Client: The target is a winged helix-turn-helix domain-containing protein: MEFIKPRRKITYKERIQQIGELLNKYGEVSQIDLFKKWQITPHYIRTLLLYAKQVYTYAEYDEENGVLYIPERKQKGEASNE

The starting antibody Fv, numbered sequentially along each chain, is: VH: EVQLVESGGGLVQPKGSLKLSCATSGFTFSSFASHWVRQAPGKDLEWVARIRPKANGGATYYAASVKDRITISRDDSQSMLYLEMNSLRSEDTAMYYCVRGSSRISYRGLNFWGQGTTLTVSS VL: EIQMTQTTSSLSASLGDRVTISCRASQDIKYEVNWYQQQPDGAVKLLIYYAGFLRSGVPSRFSGSGSGTDYSLTITNLEQEDIATYFCQQNKGQPLTFGGGTKLEIK

Consultant: Every structure and binding effect here is a model prediction, not an experimental finding.

Client: The first round tries heavy I to Q at position 105 and G to P at position 109, both in CDR-H3. What happens?

Consultant: Heavy I105 rests against target K76 and A79, while heavy G109 grazes target E82. Predicted binding is about unchanged, so the start remains the running best. The glutamine only brushes target A79 and the proline has no stable contact, but heavy Y107 and R108 reach target I32 and N81, respectively, perhaps compensating.

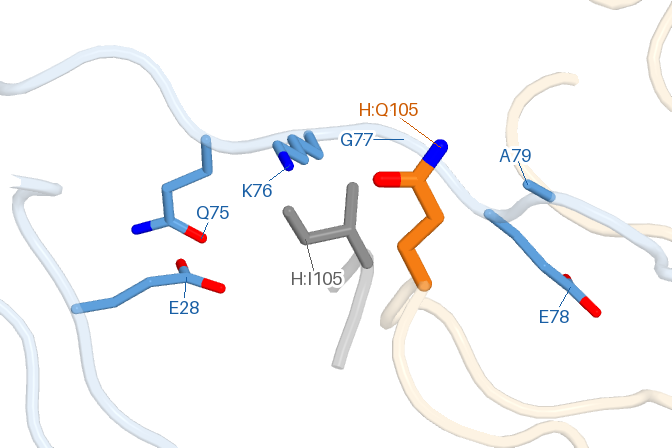
Heavy I to Q at position 105 near target K76 and A79, with the old side chain gray, the new orange and target residues blue. Throughout, dashed lines are the polar contacts of just the one model drawn; the discussion ignores those that don't recur across predictions.

Client: What about heavy R to D at position 52 and S to R at position 103, with light R to K at position 55?

Consultant: The originals only skim the target: heavy R52 at E78 and S80, heavy S103 at Q75 and A79, and light R55 at E64. The variant ranks lower and is dropped. It has no reliable pose, though aspartate near the target's acidic tail might cause repulsion.

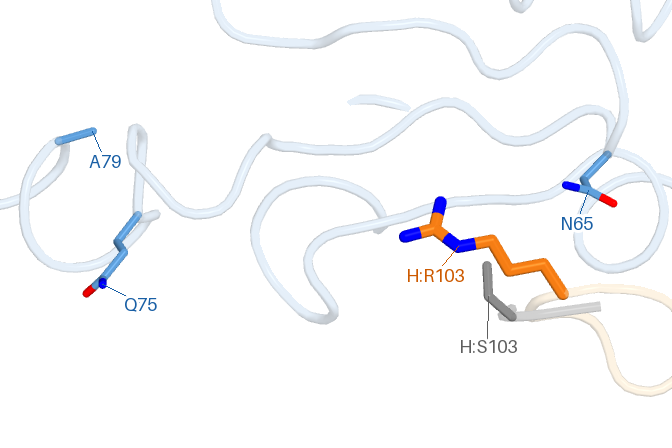
Heavy S to R at position 103, with target N65, Q75 and A79.

Client: And heavy R to H at position 50 and Y to N at position 107, with light F to V at position 53?

Consultant: Heavy R50 brushes the target's tail, heavy Y107 meets target N65, and light F53, in CDR-L2, nestles among target Q31, F35, P42 and I45. Predicted binding is far weaker, with no dependable pose. Valine may underfill that largely hydrophobic patch, although the other replacements could contribute.

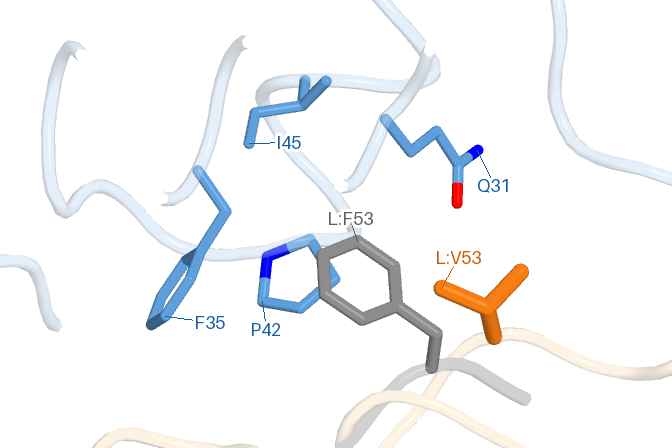
Light F to V at position 53, with target Q31, F35, P42 and I45.

Client: Next come heavy I to K at position 105 and light G to F at position 52.

Consultant: Heavy I105 lies against target K76 and A79; light G52, in CDR-L2, just reaches target P42. The pair is superior by the score and becomes the running best. The lysine only grazes target K76, but the new ring covers target M1, F35 and P42, and light F53 adds target I32. Extra hydrophobic burial is a plausible cause, though neither replacement is tested alone.

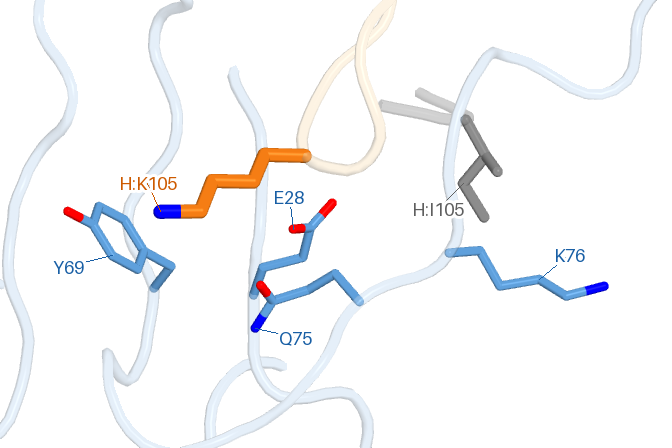
Heavy I to K at position 105 near target E28, Y69, Q75 and K76, with the old binder overlaid on the new pose.

Client: How does heavy S to N at position 103 fare with light Y to L at position 31 and S to N at position 56?

Consultant: Heavy S103 skims target K76 through E78, light Y31 leans on target F35, and light S56 brushes target E63 and E64. The ranking hardly moves, and the running best stays. Heavy N103 hydrogen-bonds to target N65 and light L31 keeps target F35, but light F52 loses target P42. Gains and losses may cancel.

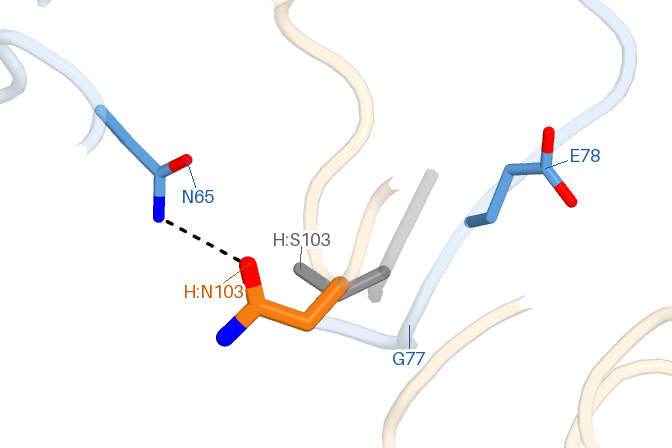
Heavy S to N at position 103, with target N65, G77 and E78.

Client: What of heavy R to W at position 104 and light Y to R at position 31?

Consultant: Here heavy R104, in CDR-H3, lightly touches target Q75 through E78, and light Y31, in CDR-L1, contacts target F35. The calculation disfavors the pair. The pose shifts, with tryptophan against target E28, V67 and Y69, and light F52 leaves target M1. The new arginine still meets target F35, but its charge may suit that nonpolar surface less well.

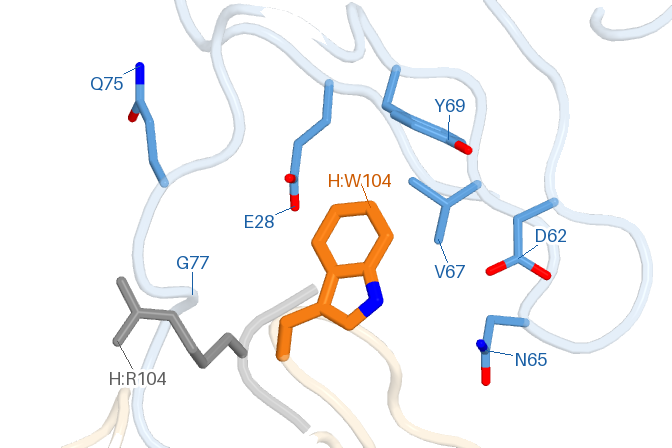
Heavy R to W at position 104, with target E28, D62, V67 and Y69.

Client: Suppose the light chain takes Y to L at position 49 and F to Y at position 53?

Consultant: Light Y49, a framework residue, sits against target I32, and light F53 against target Q31, I32, F35, P42 and I45. This ranks far lower, and no pose can be trusted. Burying a hydroxyl may be costly, as may losing the framework ring. Alongside the valine round, it suggests that light position 53 needs both bulk and nonpolarity.

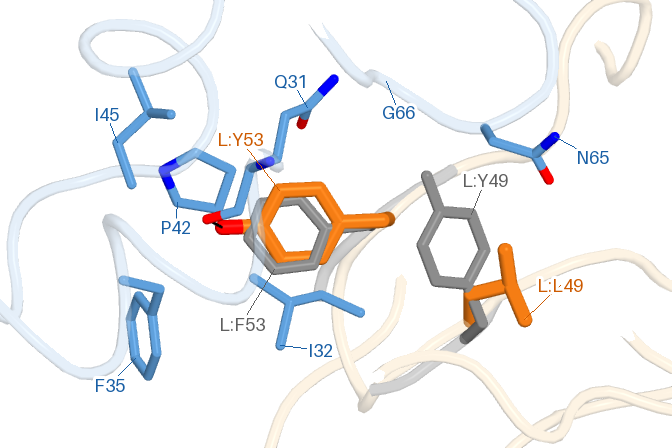
Light F to Y at position 53 and Y to L at position 49, with target Q31, I32, F35, P42 and I45.

Client: And heavy R to Y at position 52 with light Y to K at position 50?

Consultant: Heavy R52, in CDR-H2, now forms salt bridges with target E78 and E82; light Y50, in CDR-L2, covers target I32, F35 and K36. The pair is predicted to be very harmful. No credible pose emerges, but tyrosine cannot keep those bridges, and lysine might be repelled by target K36.

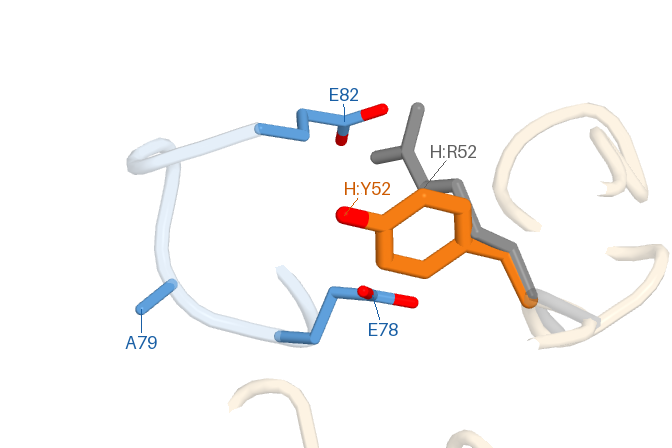
Heavy R to Y at position 52 near target E78, A79 and E82, with the variant overlaid on the earlier pose.

Client: What follows from light F to W at position 52 and N to I at position 91?

Consultant: Light F52 touches target M1, F35 and P42, while light N91, in CDR-L3, hydrogen-bonds to target N81. The result is inferior by the score. Tryptophan finds target F3, F35 and P42, but isoleucine has no lasting contact, and heavy R108 lets go of target N65. The lost hydrogen bonds may be responsible.

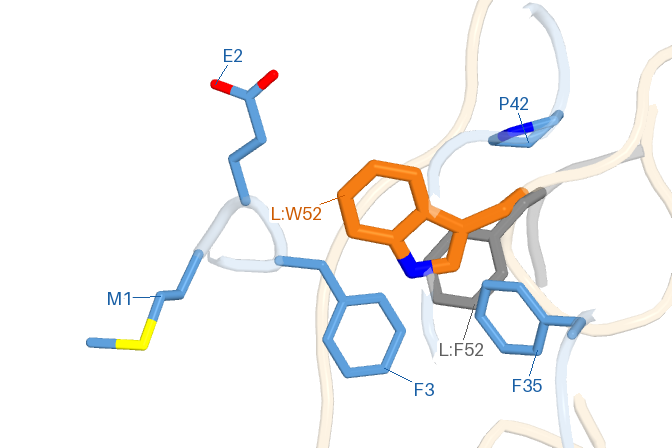
Light F to W at position 52, with target M1, F3, F35 and P42.

Client: This round has heavy F to H at position 32 and light E to I at position 32.

Consultant: Both sit in their chain's first CDR, without stable target contact. The pair ranks higher and becomes the running best. Histidine grazes target E64, and isoleucine stays unengaged. Heavy K105 gains a salt bridge to target E28 and heavy N111 a hydrogen bond to target E64, while some light-chain packing disappears. The replaced residues' own contacts explain little, so the effect may be indirect.

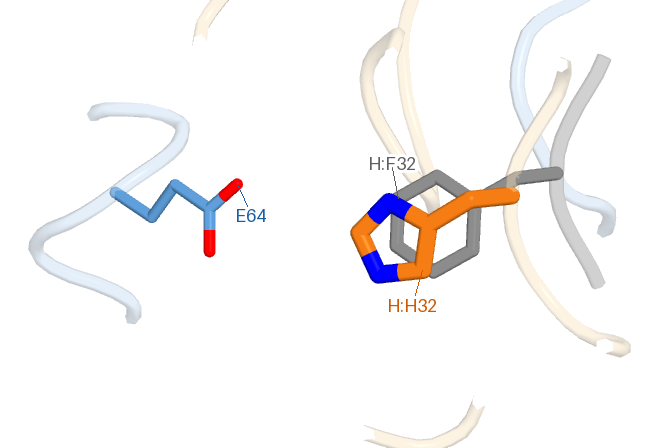
Heavy F to H at position 32, with target E64.

Client: How about heavy R to P at position 104 and K to D at position 105, with light N to T at position 91?

Consultant: Both heavy residues form salt bridges with target E28; the arginine also pairs with target D62, and the lysine touches target V67. Light N91 currently has no steady partner. Predicted binding is weaker. Proline and aspartate merely skim the target's tail, and threonine stays free. Removing positive charge beside an acidic patch probably outweighs the packing regained on target I32 and F35.

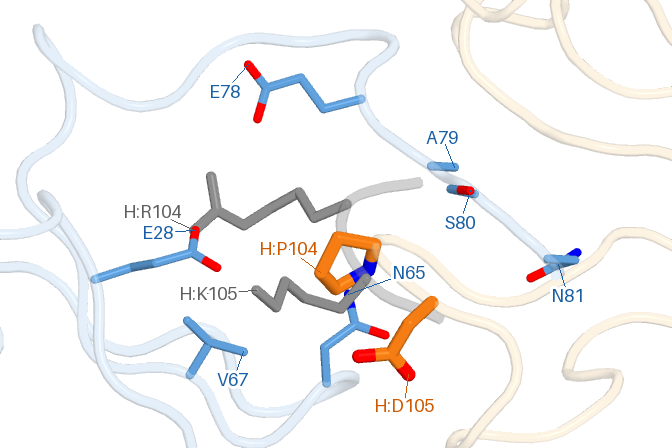
Heavy R to P at position 104 and K to D at position 105, with target E28, V67, S80 and N81.

Client: Then heavy A to P at position 33 and S to Y at position 106?

Consultant: Heavy A33 has no persistent contact, and heavy S106 hydrogen-bonds to the backbone of target S80. The pair is predicted to be harmless but no real gain, so it is not kept. Tyrosine lies against target I32, D33 and K36, hydrogen-bonding to that aspartate. Heavy K105 trades target E28 for D33, and heavy N111 loses its bond to target E64, which looks like an even exchange.

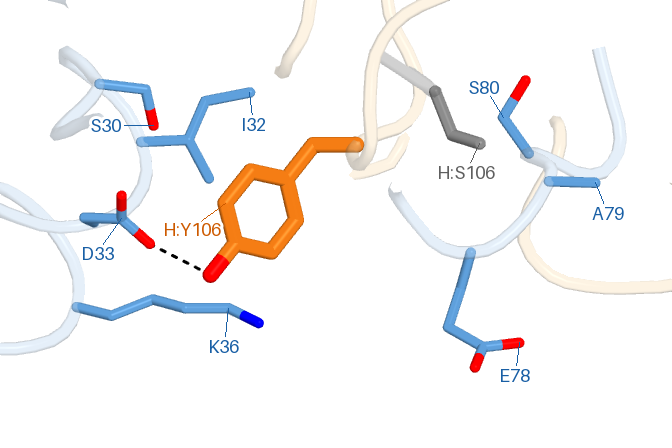
Heavy S to Y at position 106, with target I32, D33, K36 and S80.

Client: What about heavy R to L at position 104, with light Y to G at position 50 and Q to Y at position 94?

Consultant: Heavy R104 pairs with target E28 and D62, light Y50 rests on target I32, and light Q94 has no regular partner. The calculation strongly disfavors this variant and cannot place it reliably. Losing both salt bridges and an aromatic contact is a likely reason.

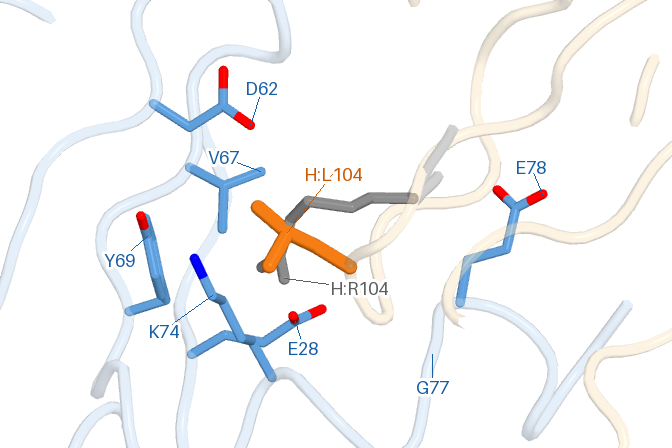
Heavy R to L at position 104, with target E28, D62 and V67.

Client: And heavy S to N at position 102 and R to Y at position 104, with light F to V at position 52?

Consultant: Heavy S102 grazes target N65, heavy R104 bridges to target E28 and D62, and light F52 covers target F35 and P42. Predicted binding is stronger, making this the running best. Asparagine hydrogen-bonds to target N65 and, backbone to backbone, to target E82. Tyrosine hydrogen-bonds to target E28 and fits against it and target N65, V67 and K74. Valine keeps both hydrophobic contacts. The added hydrogen bonds and packing may repay the lost bridges, but no replacement can be credited alone.

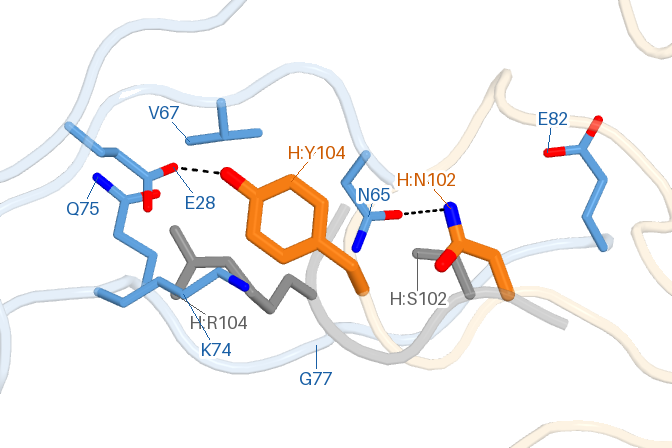
Heavy R to Y at position 104 and S to N at position 102, with target E28, N65, V67, K74 and E82.

Client: Next is heavy N to F at position 111, with light K to Y at position 92 and Q to D at position 94.

Consultant: Heavy N111 brushes target E64, light K92 has no stable contact, and light Q94 now meets target N81. The variant is far inferior by the score. Phenylalanine presses on target E64, and neither new light residue engages. The bridge from heavy K105 to target E28 and the bond from light N34 to target E82 vanish. Covering a carboxylate with a nonpolar ring and adding negative charge near the acidic tail may both hurt, despite some new tail contacts.

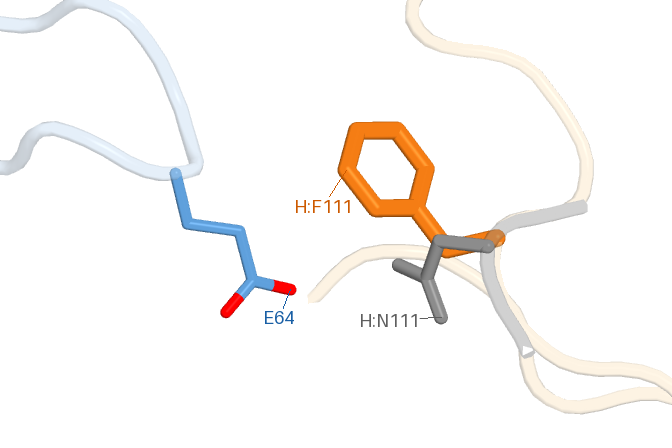
Heavy N to F at position 111, with target E64.

Client: What happens with heavy R to S at position 50 and Y to F at position 104?

Consultant: Heavy R50 hydrogen-bonds to target N81, and heavy Y104 to target E28, each also packing there. The pair ranks far lower. Serine loses contact; phenylalanine touches target D62, N65, V67 and K74 but lacks the bonding hydroxyl. The heavy K105 bridge also goes, as do bonds from heavy Y107 and light N34 to target E82. Packing alone seems unable to replace this polar network.

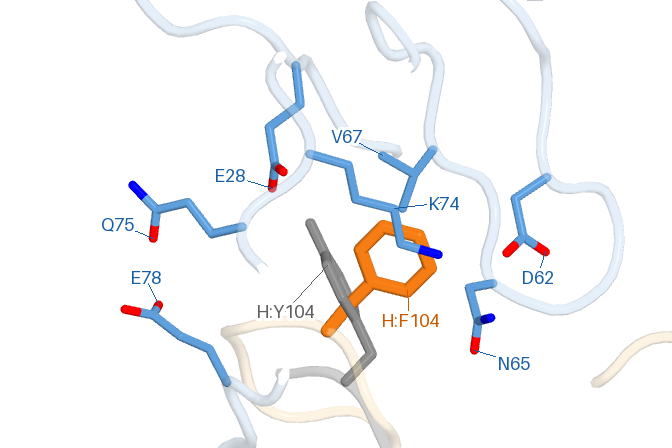
Heavy Y to F at position 104, with target E28, D62, N65, V67 and K74.

Client: Which design is best overall?

Consultant: The one from round fourteen, which ranks far higher than the start and has a confidently predicted interface. It carries heavy H32, N102, Y104 and K105, with light I32 and V52: VH: EVQLVESGGGLVQPKGSLKLSCATSGFTFSSHASHWVRQAPGKDLEWVARIRPKANGGATYYAASVKDRITISRDDSQSMLYLEMNSLRSEDTAMYYCVRGNSYKSYRGLNFWGQGTTLTVSS VL: EIQMTQTTSSLSASLGDRVTISCRASQDIKYIVNWYQQQPDGAVKLLIYYAVFLRSGVPSRFSGSGSGTDYSLTITNLEQEDIATYFCQQNKGQPLTFGGGTKLEIK

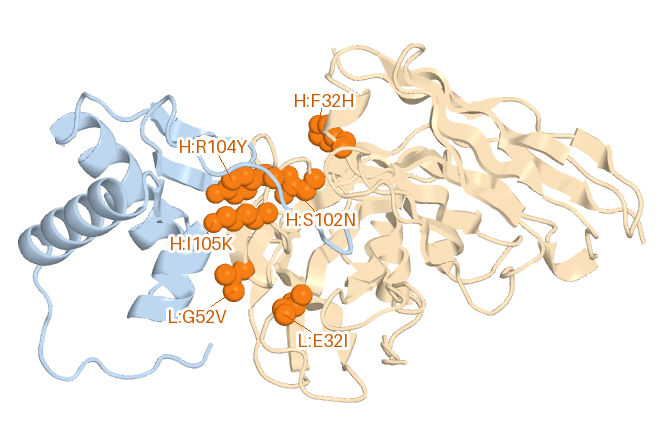
The whole final complex, target pale blue and binder pale orange, with side chains that differ from the start as orange spheres.

Client: So what does this target want from a binder?

Consultant: The predictions favor hydrophobic cover for the helical patch around target I32, F35, P42 and I45: aromatic light Y50 and F53, with a nonpolar side chain such as valine or phenylalanine at light position 52.

Around target E28 and N65, they favor hydrogen-bonding heavy N102, Y104 and R108, plus positively charged heavy K105. For the target's tail, they favor basic heavy R50 and R52 and the amides of light N34, N91 and Q94, with the CDR-H3 backbone holding target E82.

They disfavor variants that shrink or add a hydroxyl to light F53, remove the ring of light Y50, put aspartate near acidic target residues, or give heavy position 104 tryptophan, proline, leucine or phenylalanine. Every round combines replacements, so these preferences for single positions remain inferences.